# One nanobody and a helical target: edits at the CDRs

The target is the C-terminal domain of an MgsA-type AAA+ ATPase from the snail *Biomphalaria glabrata*; the binder is a nanobody of 120 residues. Every structure and every outcome below is computed, and none has been measured.

Target sequence: MRGSDASAALYWMTRMLEGGENPLFIARRLVIFASEDIGLADPAALNLAVATHQACQFIGMPECNLNLAHCVIYLARAPKSTEVLQALQAARKCVQSHQGALPPVPLHLRNAPNKFLKNLGNDLL

Starting nanobody: QVQLQESGGGLVQAGGSLRLSCAASGRSISNYDMAWFRQTPGKEREFVAAISPSGGATLYADSVKGRLTISRGNAKNTVSLQMNVLKPDDTAVYYCAALILLLSARFGYWGQGTQVTVSS

Predicted structure:
Amino acid sequence: MRGSDASAALYWMTRMLEGGENPLFIARRLVIFASEDIGLADPAALNLAVATHQACQFIGMPECNLNLAHCVIYLARAPKSTEVLQALQAARKCVQSHQGALPPVPLHLRNAPNKFLKNLGNDLL
Amino acid sequence: QVQLQESGGGLVQAGGSLRLSCAASGRSISNYDMAWFRQTPGKEREFVAAISPSGGATLYADSVKGRLTISRGNAKNTVSLQMNVLKPDDTAVYYCAALILLLSARFGYWGQGTQVTVSS
């Protein structure tokens, strides 16, 4: 279904590497893509992307090009969702639109911190 | 979040030239593949050209090779498309996009488009 997307991405990755792009920079971009464009639609994507970055550091070029290709194919074929990105953007807008003091901690959390902080303060003194 | 604004479209005679510009705001585009796509009514969006974050690699659709040139100015946070020897078939709305490895064409950051019309 998304075979053409994977092929195009591999071709472009190859062009980038031939053009002198740093493989660790490419791997960094894959980590970002795994959260922004895949997110919760495939939770394994972020783990693979991070493992790919680590593999590139351990092995280096030219051998790490296979680790990169593996990750690119997986991410290209994975189901996509921007839900995490959209939720983060909405949260930022909420904080920014409040323009002053942030809202107080919800009531059910206020009591828990107070009890915890009192106990901690007594022990430290 | 990247916000993209295209400009430079317009009406031109066949054989003429235009230069499209895409200004980015909100974040630097230095970490994105930048691309141009185009769309005519009733058709799907068509890839035109792409440039890597460093500018070290470019890619062109076969239909535009040798006539169009993509470039980027990361310090100015812009990407450009120089369009030469324009044909009536190049008539379309042209969209600037910020993508990762061209994987995010549906979910990348997109401009609103600029109309290019090539008359015979």

Both chains are numbered sequentially from their first residue, so the nanobody numbers do not follow an antibody scheme.

## The site

The nanobody is modelled against a largely helical face of the target. One part centers on W12, R15 and M16, with E21 in a loop nearby. Another runs from F25 through R28, R29, I32 and F33 to the acidic pair E36 and D37. The site therefore offers greasy and aromatic surface, a basic patch and an acidic patch, all within reach of one binder.

In the starting model, all three CDRs take part. In CDR1, the backbone of N31 hydrogen-bonds to target R29, and D33 hydrogen-bonds to target W12. In CDR2, A50, S52, A57 and L59 lie against W12, P53 touches M16 and F25, and S54 hydrogen-bonds to E21. CDR3 supplies a hydrophobic run: I100 meets R29, I32 and F33, L101 meets M13, M16, I26 and L30, and L103 reaches A9, F33 and A76.

Each trial changes two binder residues in the best design so far, called the template here.

## Trial 1: N31D and Y109R

This trial edits CDR1 and the end of CDR3. By the score, the pair is superior to the starting design, and both edits enter the template.

Before the edits, N31 touches target F25 and R29 and hydrogen-bonds to R29 through its backbone, while Y109 has only faint contact with E36 and L85. Afterward, D31 has just a loose hold on F25 and R29, but R109 forms salt bridges with E36 and D37. The likely gain is opposite charge at the acidic patch, though the two edits are not tested apart.

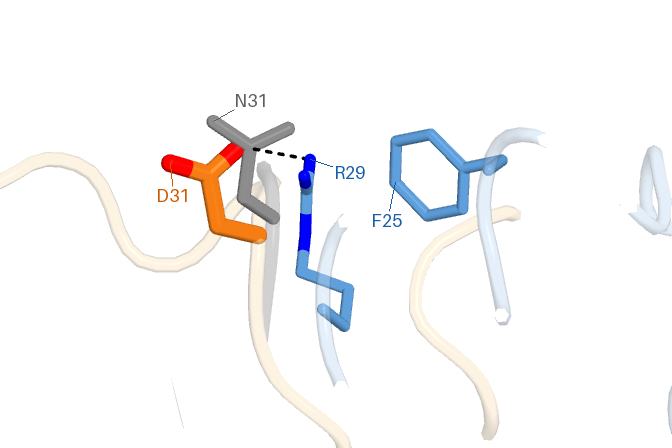
Close-up of N31D with target residues F25 and R29; the old side chain is gray, the new one orange and the target's residues blue. Dashes in these pictures mark polar contacts in a single prediction; the description keeps to bonds found in a majority of the models.

## Trial 2: A57Q and L101F

Here the edits fall in CDR2 and at the center of CDR3. Predicted binding is improved, and the template takes on both.

A57 touches target W12 and R15; Q57 keeps those contacts, adds M16 and hydrogen-bonds to R15. L101 already sits among M13, M16, I26 and L30, and F101 extends that contact to A9 and R29. Elsewhere, Y32 now hydrogen-bonds to E36, while A50 loses W12 and P53 loses M16. A larger aromatic ring and a longer polar side chain probably both fill space better, but their shares cannot be separated.

In the new template model, D31 also forms a salt bridge with target R28, and D33 forms one with R29.

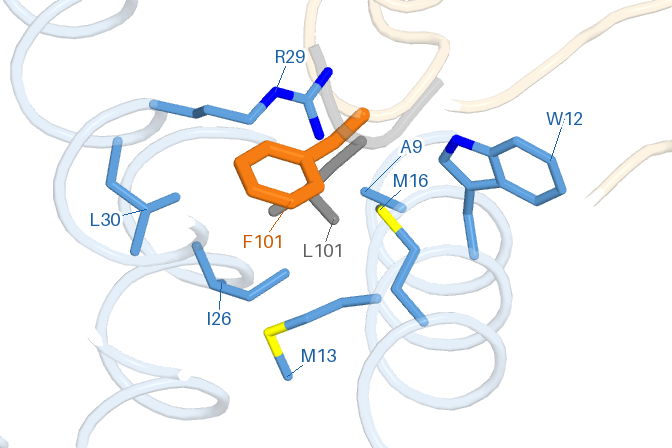
Close-up of L101F with target residues A9, W12, M13, M16, I26, R29 and L30.

## Trial 3: Y32R and L99Y

With arginine at 32 in CDR1 and tyrosine at 99 in CDR3, the design is far inferior by the score, so the template stands.

Y32 hydrogen-bonds to target E36 in the template. R32 only grazes E36 and R29, and no salt bridge appears. Y99 finds no lasting contact, where L99 had only a slight one with R29. Contacts also disappear between D31 and I32, and between L59 and W12. The positive charge of R32 is perhaps poorly placed so close to target R29.

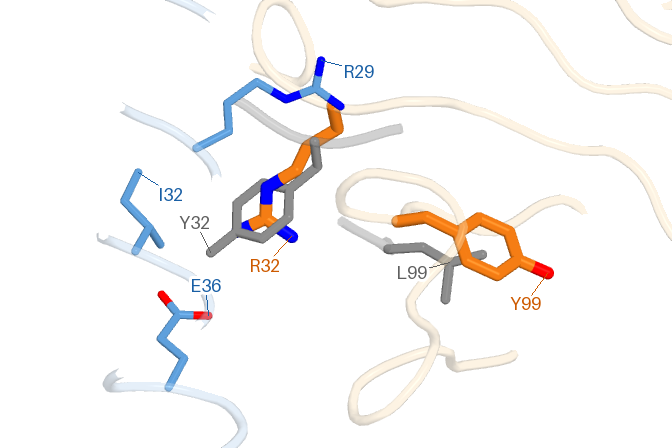
Close-up of Y32R and L99Y with target residues R29, I32 and E36.

## Trial 4: T58L and I100V

This trial puts leucine at 58 in CDR2 and valine at 100 in CDR3. The pair is predicted to diminish binding, plainly but not drastically, and neither edit is kept.

L58 retains the hydrogen bond to target R15, as expected for one made by the backbone. The visible change is in CDR3: I100 touches R29, I32 and F33, whereas V100 touches only F33. Valine's smaller side chain probably leaves part of this surface uncovered.

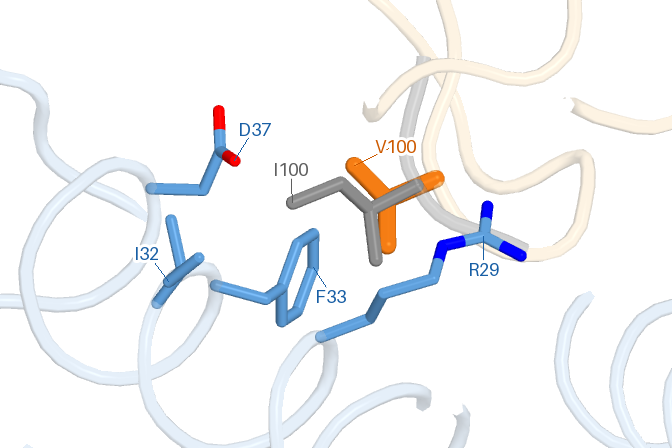
Close-up of I100V with target residues R29, I32, F33 and D37.

## Trial 5: D31T and D33E

Both edits are in CDR1, and together they leave predicted binding greatly reduced. The template keeps its two aspartates.

D31 pairs with target R28, touches I32 and hydrogen-bonds to R29 through its backbone; T31 keeps only the backbone bond. D33 contacts W12 and forms a salt bridge with R29. E33 holds on to W12 but loses the salt bridge, despite having the same charge. The probable cost is the loss of two charge pairs with the basic patch.

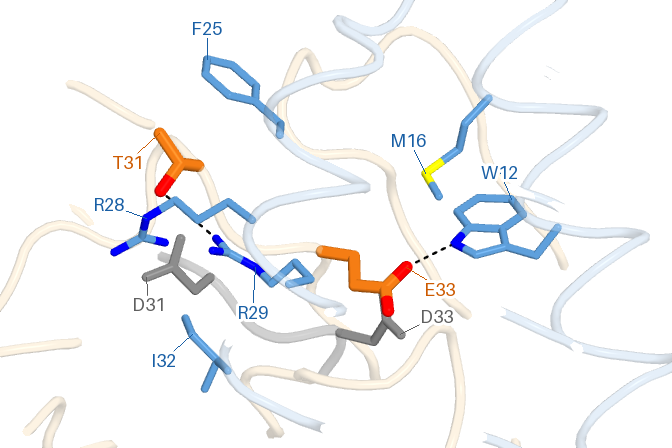
Close-up of D31T and D33E with target residues W12, M16, F25, R28, R29 and I32.

## Trial 6: D31N and Q57A

These edits restore the starting residues at 31 and 57. The result is far inferior to the template by the score, and the template remains as it is.

N31 keeps the backbone hydrogen bond to target R29 but gives up the salt bridge with R28 and the contact with I32. A57 still touches W12 and R15, without the contact to M16 or the hydrogen bond to R15. Losing a charge at 31 and a longer polar side chain at 57 plausibly weakens both ends of the site, although the trial cannot say which matters more.

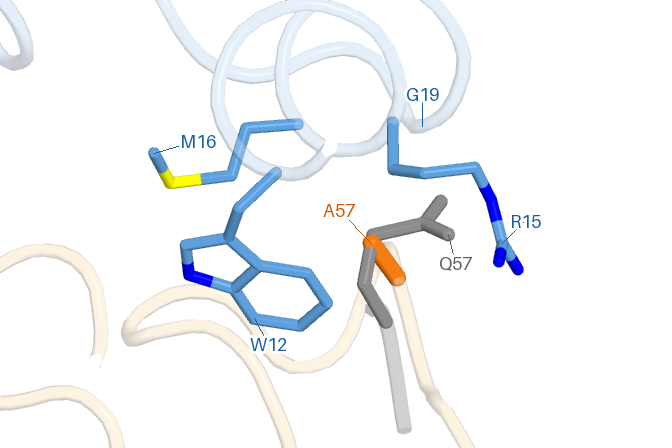
Close-up of Q57A with target residues W12, R15, M16 and G19.

## Trial 7: D33W and P53E

Tryptophan replaces D33 in CDR1, and glutamate replaces P53 in CDR2. Predicted binding falls sharply, and the edits are dropped.

The nanobody shifts on the target. D33's contacts with W12 and R29 give way to a W33 that touches M16 and hydrogen-bonds to E21. E53 comes close to E21, whereas P53 lies against F25 and R29. D31 now pairs with R29 instead of R28. Two negative charges near each other, E53 and E21, may be part of the problem.

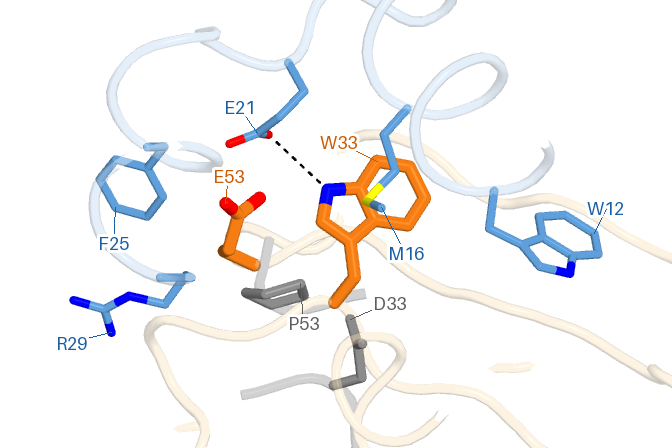
Close-up of D33W and P53E with target residues W12, M16, E21, F25 and R29.

## Trial 8: D33H and F107G

This time D33 becomes histidine, and F107, late in CDR3, becomes glycine. The pair is predicted to diminish binding by a wide margin, so the template is unchanged.

The model gives no reliable placement for the edited binder, so new contacts cannot be read from it. In the template, D33 bonds to target W12 and R29, while F107 has no lasting contact. Histidine lacks aspartate's negative charge, which may cost the pairing with R29.

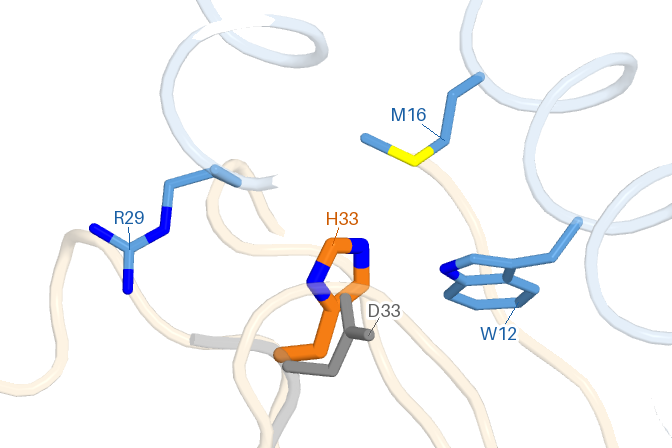
Close-up of D33H with target residues W12, M16 and R29.

## Trial 9: D33E and P53W

Glutamate at 33 returns, now alongside tryptophan at 53. The design is far inferior by the score, and the template carries on without either edit.

As in trial 5, E33 keeps its contacts with target W12 but not the salt bridge with R29. W53 covers more of the target than P53 does, reaching M16, E21 and I26 as well as F25 and R29. Meanwhile, Y32 loses its hydrogen bond to E36, and S52 loses M16. The wider contact at 53 evidently does not make up for the rest, and the contacts alone do not show why the drop is so large.

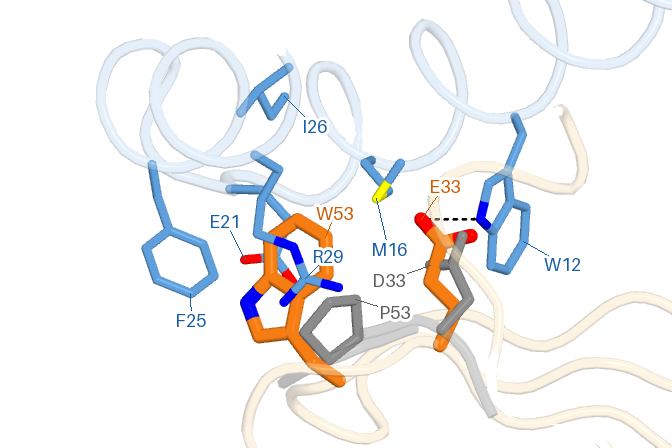
Close-up of D33E and P53W with target residues W12, M16, E21, F25, I26 and R29.

## Trial 10: P53K and Q57G

Two CDR2 positions change here, to lysine and glycine. Predicted binding is much reduced, and P53 and Q57 stay in the template.

No trustworthy pose emerges, so the explanation has to come from what the template would lose. P53 touches target F25 and R29; Q57 touches W12, R15 and M16 and hydrogen-bonds to R15. Lysine would bring positive charge toward a basic patch, and glycine has no side chain to replace glutamine's contacts, so either edit could plausibly hurt.

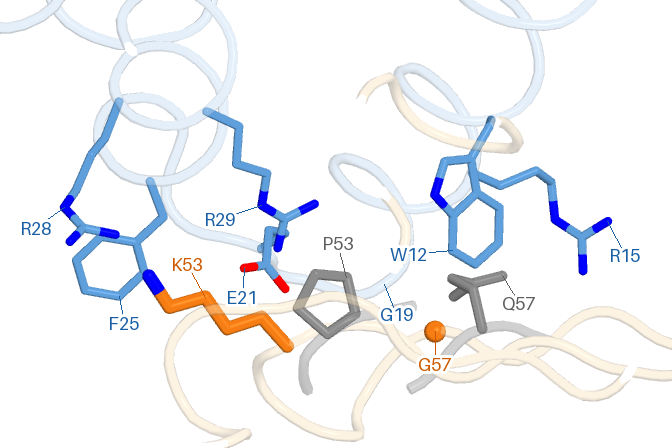
Close-up of P53K and Q57G with target residues W12, R15, G19, E21, F25, R28 and R29.

## Trial 11: P53E and L59M

Glutamate is tried again at 53, this time with methionine at 59. The outcome is far inferior by the score, and both edits are discarded.

On paper the new contacts look attractive: E53 forms salt bridges with target R28 and R29, and M59 touches Y11 as well as W12. However, E53 no longer touches F25, D31 loses its backbone hydrogen bond to R29, and Y32 loses its bond to E36. One possible reading is that E53 competes with the aspartates of CDR1 for the same arginines.

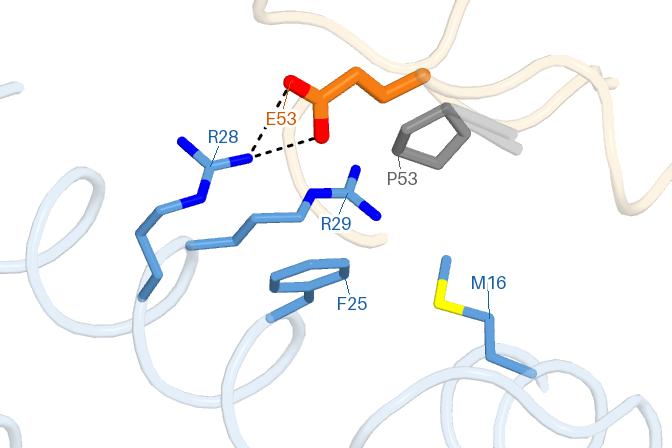
Close-up of P53E with target residues M16, F25, R28 and R29.

## Trial 12: T58E and F101P

The edits place glutamate at 58 in CDR2 and proline at 101 in CDR3. Together they are predicted to diminish binding severely, and the template does not change.

Again the model cannot settle on a pose. In the template, F101 lies among target A9, M13, M16, I26, R29 and L30, and the backbone of T58 hydrogen-bonds to R15. Proline is smaller and not aromatic, so it probably cannot fill the place of phenylalanine; the part played by E58 is unclear.

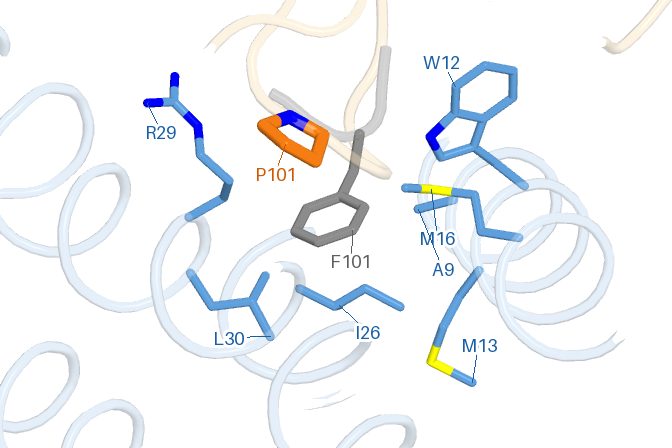
Close-up of F101P with target residues A9, W12, M13, M16, I26, R29 and L30.

## Trial 13: I100W and F107D

Both edits are in CDR3, with tryptophan at 100 and aspartate at 107. The pair is far superior by the score, and both edits join the template.

W100 keeps I100's contacts with target R29, I32 and F33 and adds E36. Neighboring F101 gains F33 and V72. Neither F107 nor D107 has a lasting contact, so the interface offers no direct explanation for that edit. The larger aromatic surface of tryptophan is the likelier source of the gain, though I100W is never tried alone.

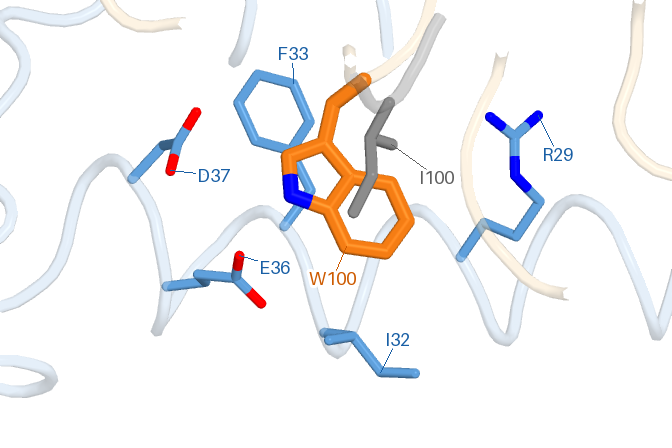
Close-up of I100W with target residues R29, I32, F33, E36 and D37.

## Trial 14: D31Q and S52V

Glutamine at 31 is paired with valine at 52. Predicted binding is reduced, plainly rather than drastically, and the template keeps D31 and S52.

Q31 preserves the backbone hydrogen bond to target R29 and touches F25 and I32, but the salt bridge with R28 is gone. V52 meets W12 and M16 just as S52 does. Q57, itself unedited, loses W12, M16 and a hydrogen bond to the backbone of R15. The missing negative charge at 31 is a reasonable suspect.

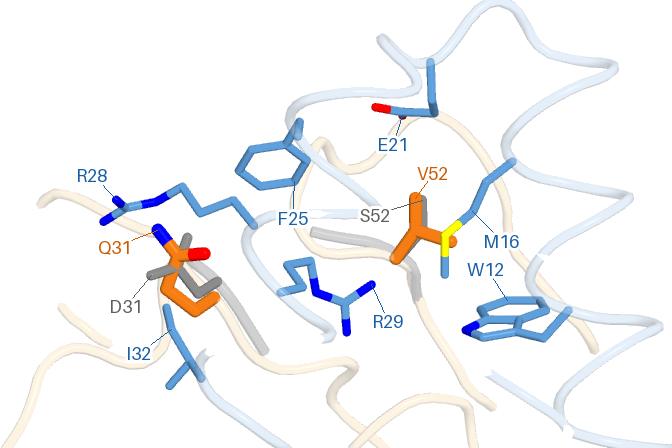
Close-up of D31Q and S52V with target residues W12, M16, E21, F25, R28, R29 and I32.

## Trial 15: A50Y and P53L

Tyrosine goes in at 50 and leucine at 53, both in CDR2. The design is far inferior by the score, and neither edit is adopted.

The modelled placement is too uncertain to interpret. A50 has only marginal contact with target W12 in the template, while P53 touches F25 and R29. A bulky tyrosine at 50 may not fit the space alanine occupies, but nothing here separates its effect from that of L53.

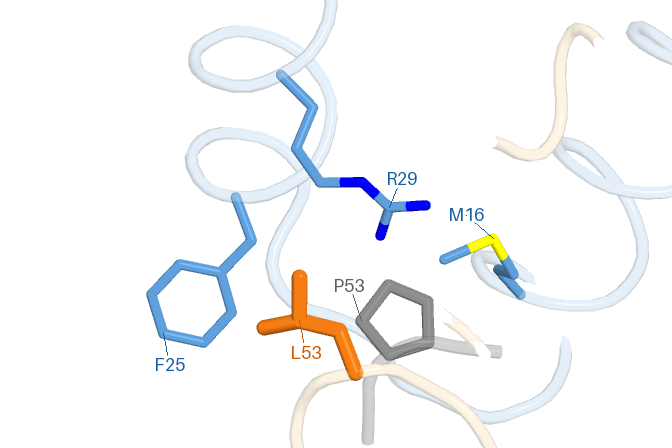
Close-up of P53L with target residues M16, F25 and R29.

## Trial 16: Y32S and S52K

Serine replaces Y32, and lysine replaces S52. Predicted binding drops heavily, and the template is left alone.

The nanobody adopts a different pose. S32 has no lasting contact, where Y32 touches and hydrogen-bonds to target E36. K52 gains a salt bridge with E21 in place of S52's contacts with W12 and M16. Serine is probably too small to do tyrosine's work, and the new charge pair does not compensate.

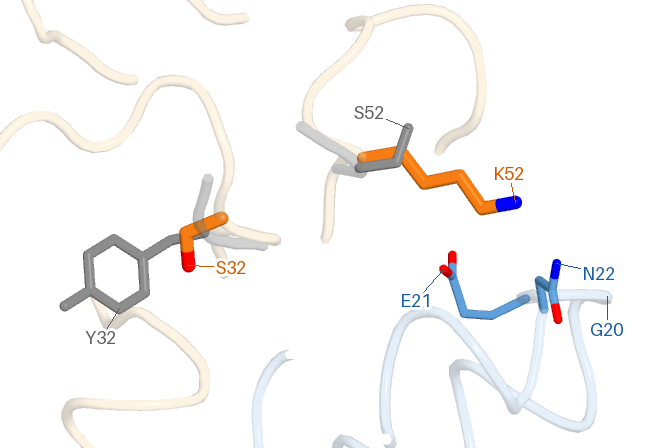
Close-up of Y32S and S52K, with the old binder laid onto the new pose and target residues G20, E21 and N22 drawn.

## The final design

The best design is the template from trial 13, which is far superior to the starting nanobody by the score. It carries N31D, A57Q, I100W, L101F, F107D and Y109R.

Final nanobody: QVQLQESGGGLVQAGGSLRLSCAASGRSISDYDMAWFRQTPGKEREFVAAISPSGGQTLYADSVKGRLTISRGNAKNTVSLQMNVLKPDDTAVYYCAALWFLLSARDGRWGQGTQVTVSS

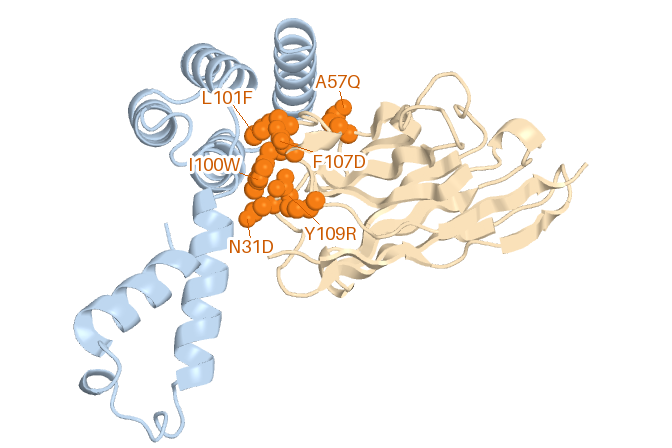
The whole final complex, with the target pale blue, the binder pale orange and the side chains that differ from the start shown as orange spheres.

## What this target wants from a binder

The predictions favor a large aromatic core in CDR3. F101 sits among the target's A9, M13, M16, I26 and L30, and W100 covers R29, I32 and F33. At 100, valine accompanies a loss and tryptophan a large gain, which suggests that size matters there.

Around that core, charge should match the target. The basic patch, R28 and R29, favors aspartate at 31 and 33. Asparagine, threonine and glutamine at 31 all lose the salt bridge with R28. At 33, glutamate, tryptophan and histidine all accompany large losses, so even a conservative swap looks risky. The acidic patch, E36 and D37, suits R109, and Y32 is best left as tyrosine, since both arginine and serine there accompany large losses.

In CDR2, a long polar side chain at 57 suits R15 and M16. P53 deserves caution: glutamate, tryptophan, lysine and leucine all fare much worse, even when the new side chain gains contacts. S52 is also best kept, although its edits are less clearly to blame.

Every trial changes two residues, so these lessons are strongest where a position fails repeatedly with different partners, as 31, 33 and 53 do. They are weakest at 107 and 109, each of which improves only in company. The broader lesson is that a new salt bridge or a wider contact is not enough if it disturbs the contacts already holding the modelled pose together.